User: The target is a UPF0175 family protein from Chloroflexota.

Target sequence: MSSTHLELSAEWVNVLRPLADRSLDSFVKELAVLELYRRHLVSGGKAAELLGMERFEFIRYASRLGIPFMDMSPEEMADEAALVQTLR

Starting minibinder: MDKEEYKETILAIEKGEAFIKKFFPDYKIKSVTVILNFGPDIPPPESDNVILMRIGDIILYFEVEEKEEQ

Predicted starting complex, target first:
Amino acid sequence: MSSTHLELSAEWVNVLRPLADRSLDSFVKELAVLELYRRHLVSGGKAAELLGMERFEFIRYASRLGIPFMDMSPEEMADEAALVQTLR
Amino acid sequence: MDKEEYKETILAIEKGEAFIKKFFPDYKIKSVTVILNFGPDIPPPESDNVILMRIGDIILYFEVEEKEEQ
């Protein structure tokens, strides 16, 4: 199996390195996955898979960061069945 | 909190409890904290054992713990 390398310019590294509490690649990967999850573009289960975390562990971690497991408008509340698959 | 807001809050809590039961069946709810938040930012909980939910303007922090075996 091959992987894709992401190259970051020095400008990016200068901003990100002081903020990272781990390797830069792990830090950037986590930020990307968290943003995808926050936007409902990936499920909590998929986000956890991408980060190598247990599903429940990820959902609690995201909650600790202020990212809700369920983020529902009143209209979406009425259509609960459509939302259940996205929450998996 | 007027009567309509109270009823909306109770319904939100019940919905959130149902989701906890469905998606986290091995956990029980120790407490729920209700925050009426009118801004775009969701304040983060202070604890690691919280599942955060948002329903409209209602923020719910469900503190959970693993169920004891029988």

Expert: All structures and changes in binding discussed here are computed predictions, and none is confirmed by measurement.

User: What does p.Ile42Val/p.Asp48Ser do? In the binder's loops, Ile42 rests against the target's Pro68, and Asp48 forms a salt bridge with the target's Arg64.

Expert: Computed binding stays about the same, so the starting design remains the template, the design on which new mutants are built. Val42 loses Pro68, Ser48 touches Arg64 without a charge pair, and binder Asn49 gains a hydrogen bond to target Arg60. Either the lost contacts matter little or the changes offset each other.

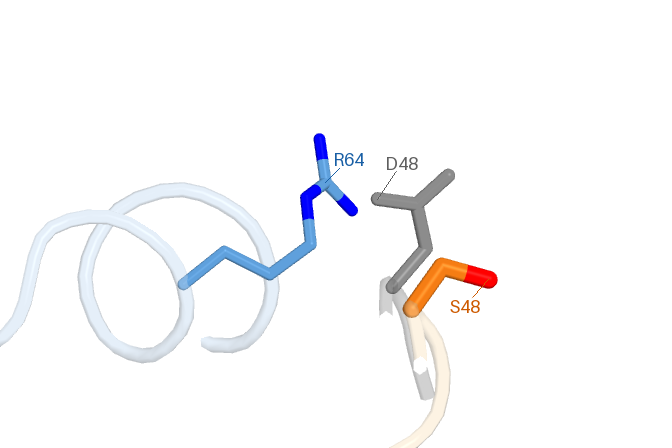
Close-up of p.Asp48Ser with target Arg64, showing the old side chain in gray, the new one in orange and the target in blue. Here and below, any dashes link polar atoms that lie close in one sampled model; the text follows the consensus of the predictions, so the two can differ.

User: What about p.Leu11Lys/p.Ile55Phe? Leu11, in the binder's first helix, grazes target Met77, while Ile55, in its second strand, contacts target Met70.

Expert: This mutant is predicted to bind better and becomes the template. Phe55 keeps Met70 and also reaches the target's Met72 and Met77, Lys11 has no lasting contact, and the Asn49 bond to Arg60 appears again. An aromatic ring suits flexible, nonpolar methionines, making Phe55 the likelier contributor, though the pair does not isolate it.

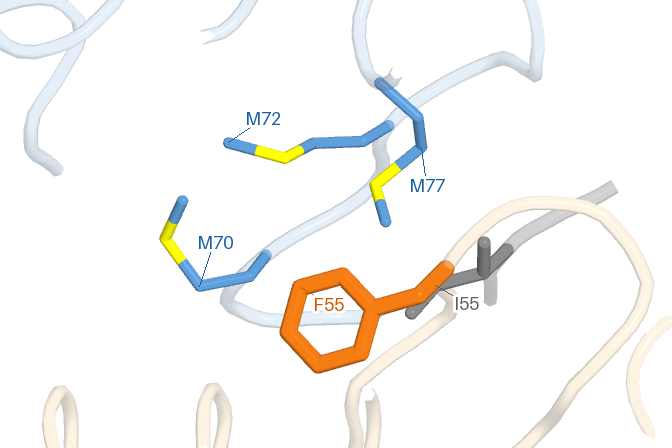
Close-up of p.Ile55Phe with target Met70, Met72 and Met77.

User: With binder Phe55 among those methionines, how does p.Phe55Gln fare?

Expert: The modelled interface deteriorates, and Phe55 stays. Gln55 still meets target Met70 and Met77 but loses Met72. A polar amide is probably a poorer cover for this greasy patch than a broad ring.

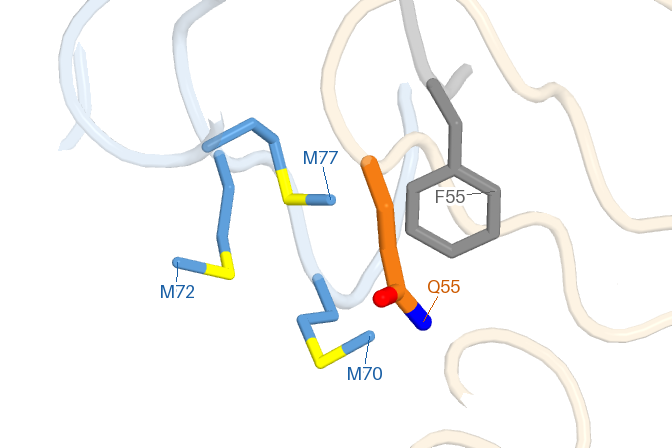
Close-up of p.Phe55Gln with target Met70, Met72 and Met77.

User: Binder Asp48 pairs with target Arg64. What happens with p.Asp48Glu?

Expert: The prediction is essentially unchanged, and the template keeps Asp48. The longer glutamate lies against Arg64 without forming the salt bridge. Together with the earlier serine mutant, this suggests that the charge pair contributes little.

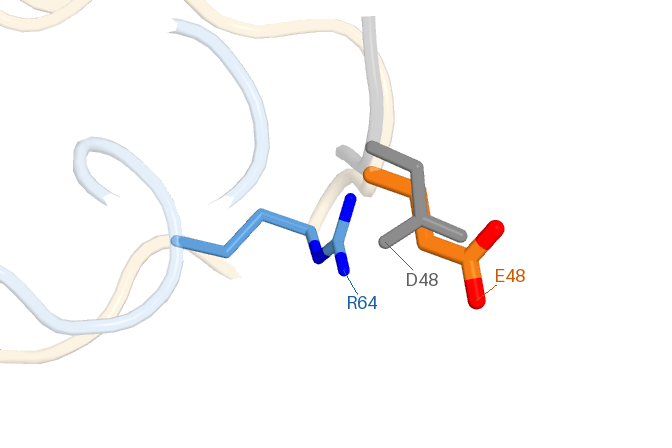
Close-up of p.Asp48Glu with target Arg64.

User: Lys15, in the binder's first helix, touches target Met77 and forms a salt bridge with target Glu80. What follows from p.Lys15Val?

Expert: Computed binding goes up, and Val15 joins the template. It nestles against the target's Met77, Glu80 and Ala81. Binder Lys11 now reaches Met77 and Ala81 too, and binder Phe19 contacts Glu80. A compact nonpolar side chain may let the helices fit together more closely, outweighing an exposed salt bridge that water weakens.

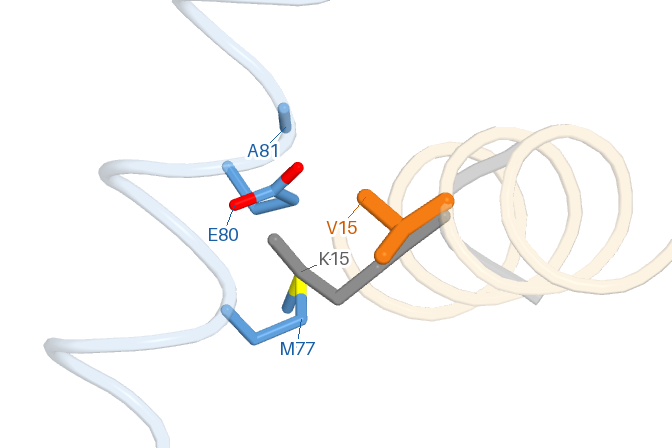
Close-up of p.Lys15Val with target Met77, Glu80 and Ala81, with the old binder laid onto the new pose.

User: And p.Thr33Glu? Thr33 sits in the binder's first strand and has no stable contact with the target.

Expert: The mutant comes out ahead in the prediction, so Glu33 is carried forward. It does not engage the target either, and the contacts leave the gain unexplained.

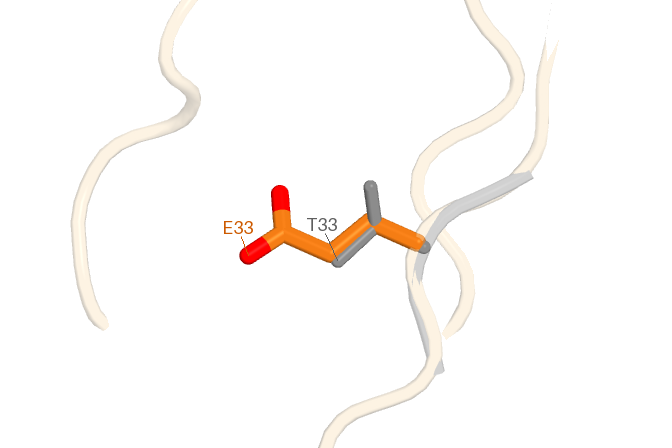
Close-up of p.Thr33Glu, with no target residue near enough to be drawn.

User: Phe23, in the binder's first helix, lies against target Phe69 and Met70, and its backbone hydrogen-bonds to target Arg55. What does p.Phe23Val do?

Expert: It is predicted to diminish binding and is set aside. Val23 only brushes Arg55 and Phe69, with the hydrogen bond and the Met70 contact gone. Binder Pro45 gains target Ser63 and binder Met53 gains Phe69, but these apparently cannot make up for the space the ring leaves.

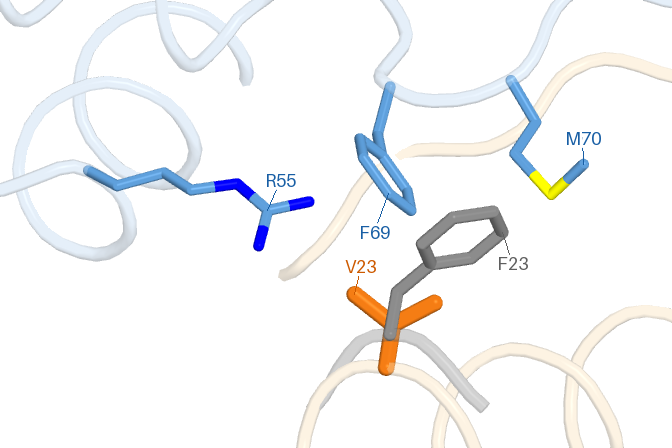
Close-up of p.Phe23Val with target Arg55, Phe69 and Met70.

User: Binder Lys11 rests on target Met77 and Ala81. How does p.Lys11Gly compare?

Expert: This one comes out behind in the prediction, so Lys11 remains. Gly11 hardly reaches either residue, although binder Ala12 picks up Met77. The lysine's hydrocarbon stem probably provides useful packing in this template, and glycine also tends to destabilize helices.

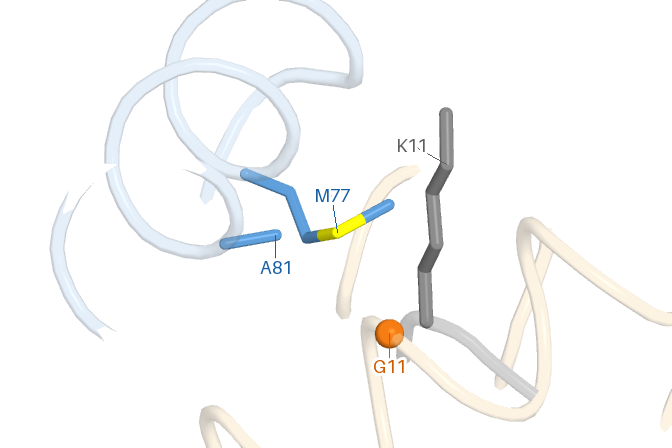
Close-up of p.Lys11Gly with target Met77 and Ala81.

User: Back at binder Phe23, with its contacts to target Arg55, Phe69 and Met70, what about p.Phe23Leu?

Expert: Computed binding goes down, and the template keeps Phe23. Leu23 holds on to Phe69 but loses Met70 and the backbone bond to Arg55. Since valine also falls short, nonpolar character alone seems insufficient, and the ring's reach and flat shape probably matter.

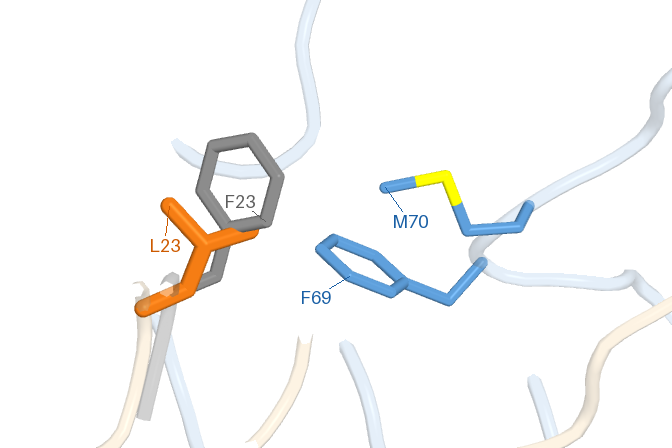
Close-up of p.Phe23Leu with target Phe69 and Met70.

User: Arg54, in the binder's second strand, contacts target Pro68 and forms a salt bridge with target Asp71, while its backbone bonds to that of Met70 and Met72. What is the effect of p.Arg54Ala?

Expert: The mutant is predicted to bind worse, so Arg54 stays. Ala54 preserves the backbone bonds and the Pro68 contact but loses Asp71. Elsewhere, binder Phe23 loses Met70 and binder Ala12 gains Met77. With the strand pairing intact, the likely cost is the long, positive side chain beside the target's aspartate.

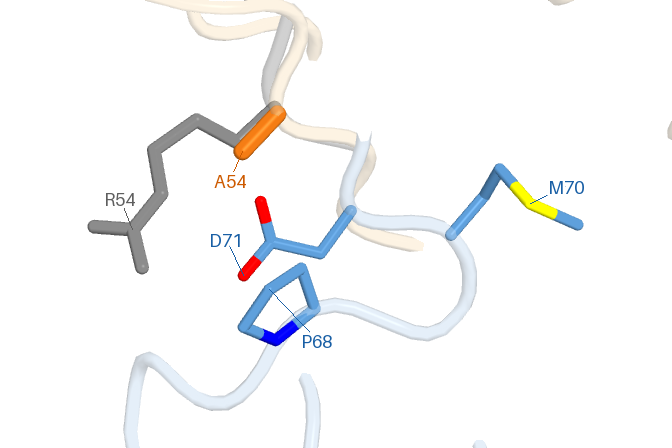
Close-up of p.Arg54Ala with target Pro68, Met70 and Asp71.

User: Tyr27, in the binder's first strand, leans on target Phe56. What does p.Tyr27Trp give?

Expert: The modelled interface deteriorates, and Tyr27 is retained. Trp27 still meets Phe56, while binder Ala12 gains target Met77 and binder Ile51 gains target Arg60. These contacts do not account for the decline, though the bulkier ring may fit less comfortably.

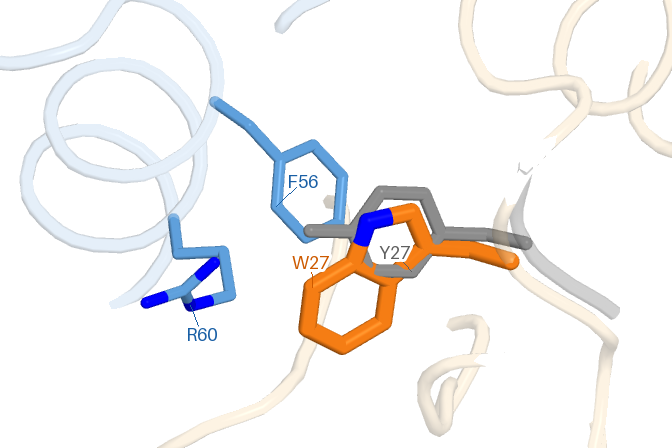
Close-up of p.Tyr27Trp with target Phe56 and Arg60.

User: Gly56, in the loop after the binder's second strand, shares a backbone hydrogen bond with target Met72. What happens with p.Gly56Glu?

Expert: Computed binding goes down sharply, and Gly56 stays. Glu56 keeps the bond and touches target Pro74, and binder Ile42 and Pro45 gain target Pro68 and Ser63, respectively. However, binder Lys11 and Val15 both lose target Met77. A side chain here may shift the binder's helix away from that residue, or strain a turn that needs glycine's flexibility.

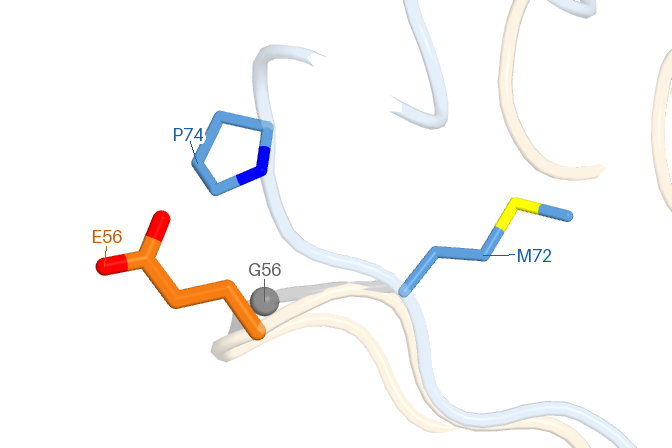
Close-up of p.Gly56Glu with target Met72 and Pro74.

User: How about p.Ser47Thr, at a binder loop position with no consistent target contact?

Expert: Predicted binding holds roughly level, and the template is unchanged. Thr47 also stays clear of the target, though binder Asn49 now lies against target Arg60. An extra methyl group here probably has little to interact with.

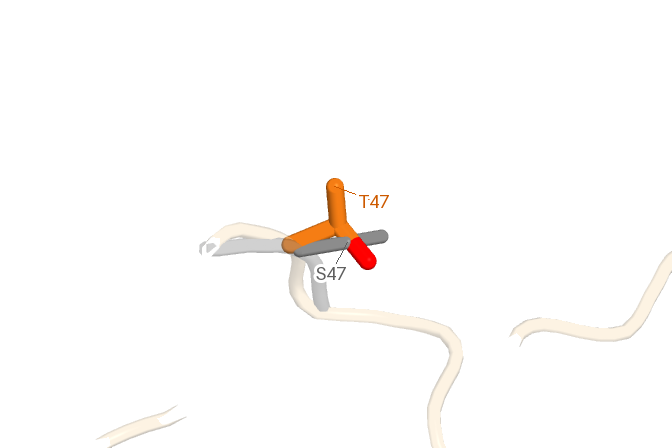
Close-up of p.Ser47Thr, with no target residue close enough to be drawn.

User: Val50, in the binder's second strand, only skims target Arg60 and Ser63. What does p.Val50Ala do?

Expert: The modelled interface improves, and Ala50 enters the template. Its own contacts remain just as faint, but binder Asn49 settles against Arg60 and binder Ala12 against target Met77. Less bulk may ease the fit, although both contacts also appear in mutants that gain nothing, so the cause is uncertain.

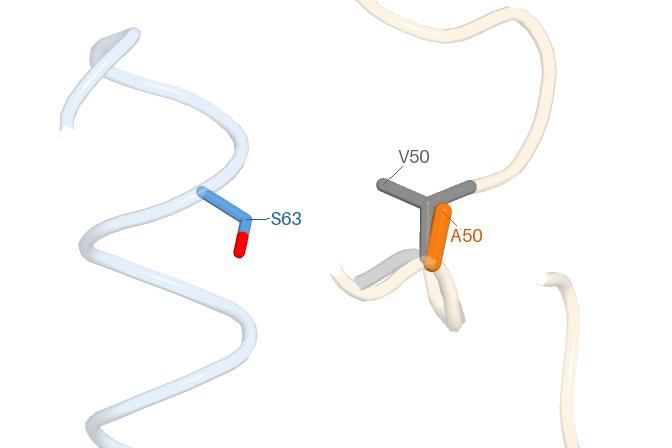
Close-up of p.Val50Ala with target Ser63.

User: What about p.Asp48Ser/p.Leu52His? Binder Asp48 pairs with target Arg64. Leu52, in the second strand, fits against the target's Ser63, Gly66, Ile67 and Pro68, with backbone hydrogen bonds to Ser63 and Phe69.

Expert: The pair is predicted to diminish binding, and neither substitution is kept. His52 retains the leucine's contacts, while Ser48 loses the salt bridge and merely grazes target Arg60. Binder Pro45 loses Arg64, and binder Phe55 regains Met70. Ser48 is tolerated in the earlier pair, so a polar histidine in this largely nonpolar niche is the likelier problem, but it is not tested alone.

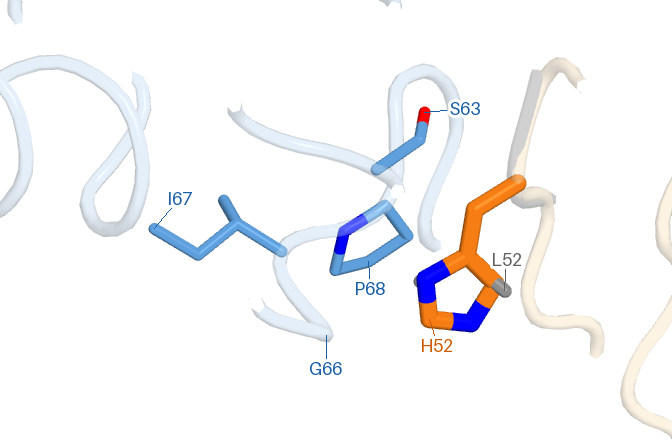
Close-up of p.Leu52His with target Ser63, Gly66, Ile67 and Pro68.

User: Phe24, in a binder loop, sits against target Phe56, Ile59 and Phe69, and binder Ala50 lightly touches target Arg60 and Ser63. How does p.Phe24Tyr/p.Ala50Arg fare?

Expert: It comes out far behind in the prediction, and the template stands. Both new residues keep their predecessors' contacts, but binder Phe23 loses target Met70 and its bond to Arg55, and binder Ala12 loses Met77. Added contacts from binder Asp48 to Arg64 and Met53 to Phe69 seem not to compensate. Burying a hydroxyl in a hydrophobic cluster could be costly, as could placing an arginine near Arg60, and this mutant cannot separate the two.

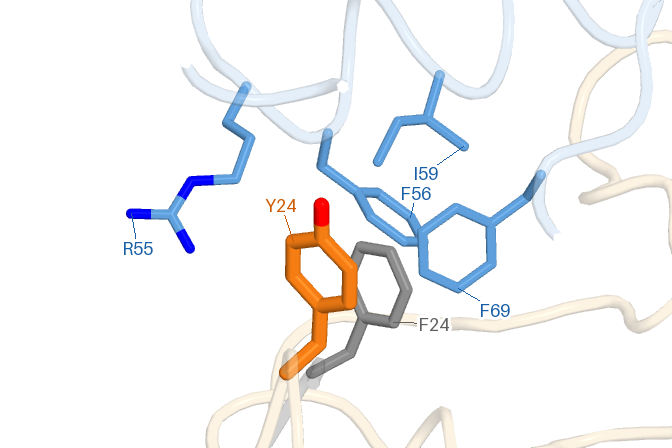
Close-up of p.Phe24Tyr with target Arg55, Phe56, Ile59 and Phe69.

User: Tyr61, in the binder's third strand, makes only glancing contact with target Ser63. What is the result of p.Tyr61Lys?

Expert: The mutant is predicted to bind much worse, so Tyr61 stays. Lys61 has no lasting target contact. Binder Phe23 loses Met70, Ile51 loses Ile59, and Asn49 loses its hydrogen bond to Arg60, while Pro45 gains Ser63 and the Asp48 backbone bonds to Arg60. Such scattered changes suggest that the tyrosine supports the binder's own structure, holding interface residues in place.

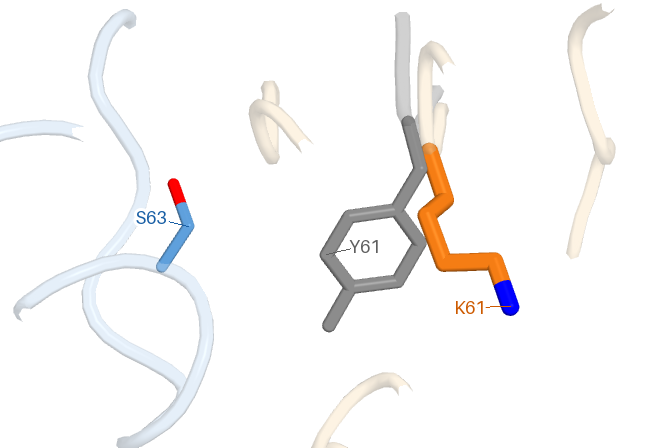
Close-up of p.Tyr61Lys with target Ser63.

User: Which design is best overall, and what does this target want from a binder?

Expert: The best carries p.Leu11Lys/p.Lys15Val/p.Thr33Glu/p.Val50Ala/p.Ile55Phe. It is predicted to bind far better than the starting design, and its interface is modelled with confidence.

Final sequence: MDKEEYKETIKAIEVGEAFIKKFFPDYKIKSVEVILNFGPDIPPPESDNAILMRFGDIILYFEVEEKEEQ

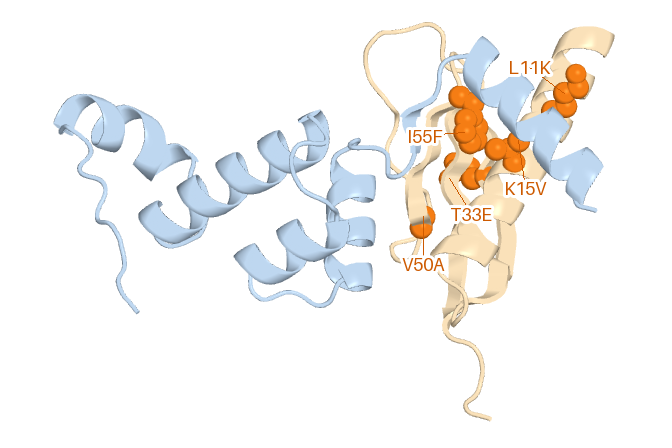
The whole final complex, with the target in pale blue, the binder in pale orange and the side chains that differ from the start as orange spheres.

The predictions favor a binder that pairs a strand with the target's Phe69 to Met72 and covers the nonpolar surfaces on either side. Binder Leu52, Arg54 and Gly56 supply the backbone bonds, with a long, positive side chain preferred at 54, beside target Asp71, and glycine at 56.

On one side, binder Phe23, Phe24, Tyr27 and Ile51 cover the patch formed by target Phe56, Ile59 and Phe69, with an aromatic ring favored at 23. On the other, the target's methionines and the helix bearing Met77 and Ala81 suit an aromatic ring at binder position 55, a compact nonpolar residue at 15 and a side chain with some reach at 11. At the margins, the predictions favor Ala50, Tyr61 and, for unclear reasons, Glu33, while positions 47 and 48 appear tolerant.

They argue against shrinking Phe23 or Arg54, enlarging Tyr27 or Gly56, and putting glycine at 11, glutamine at 55 or lysine at 61. More tentatively, because these substitutions come only in pairs, they also discourage added polarity at 24 or 52 and a large positive residue at 50.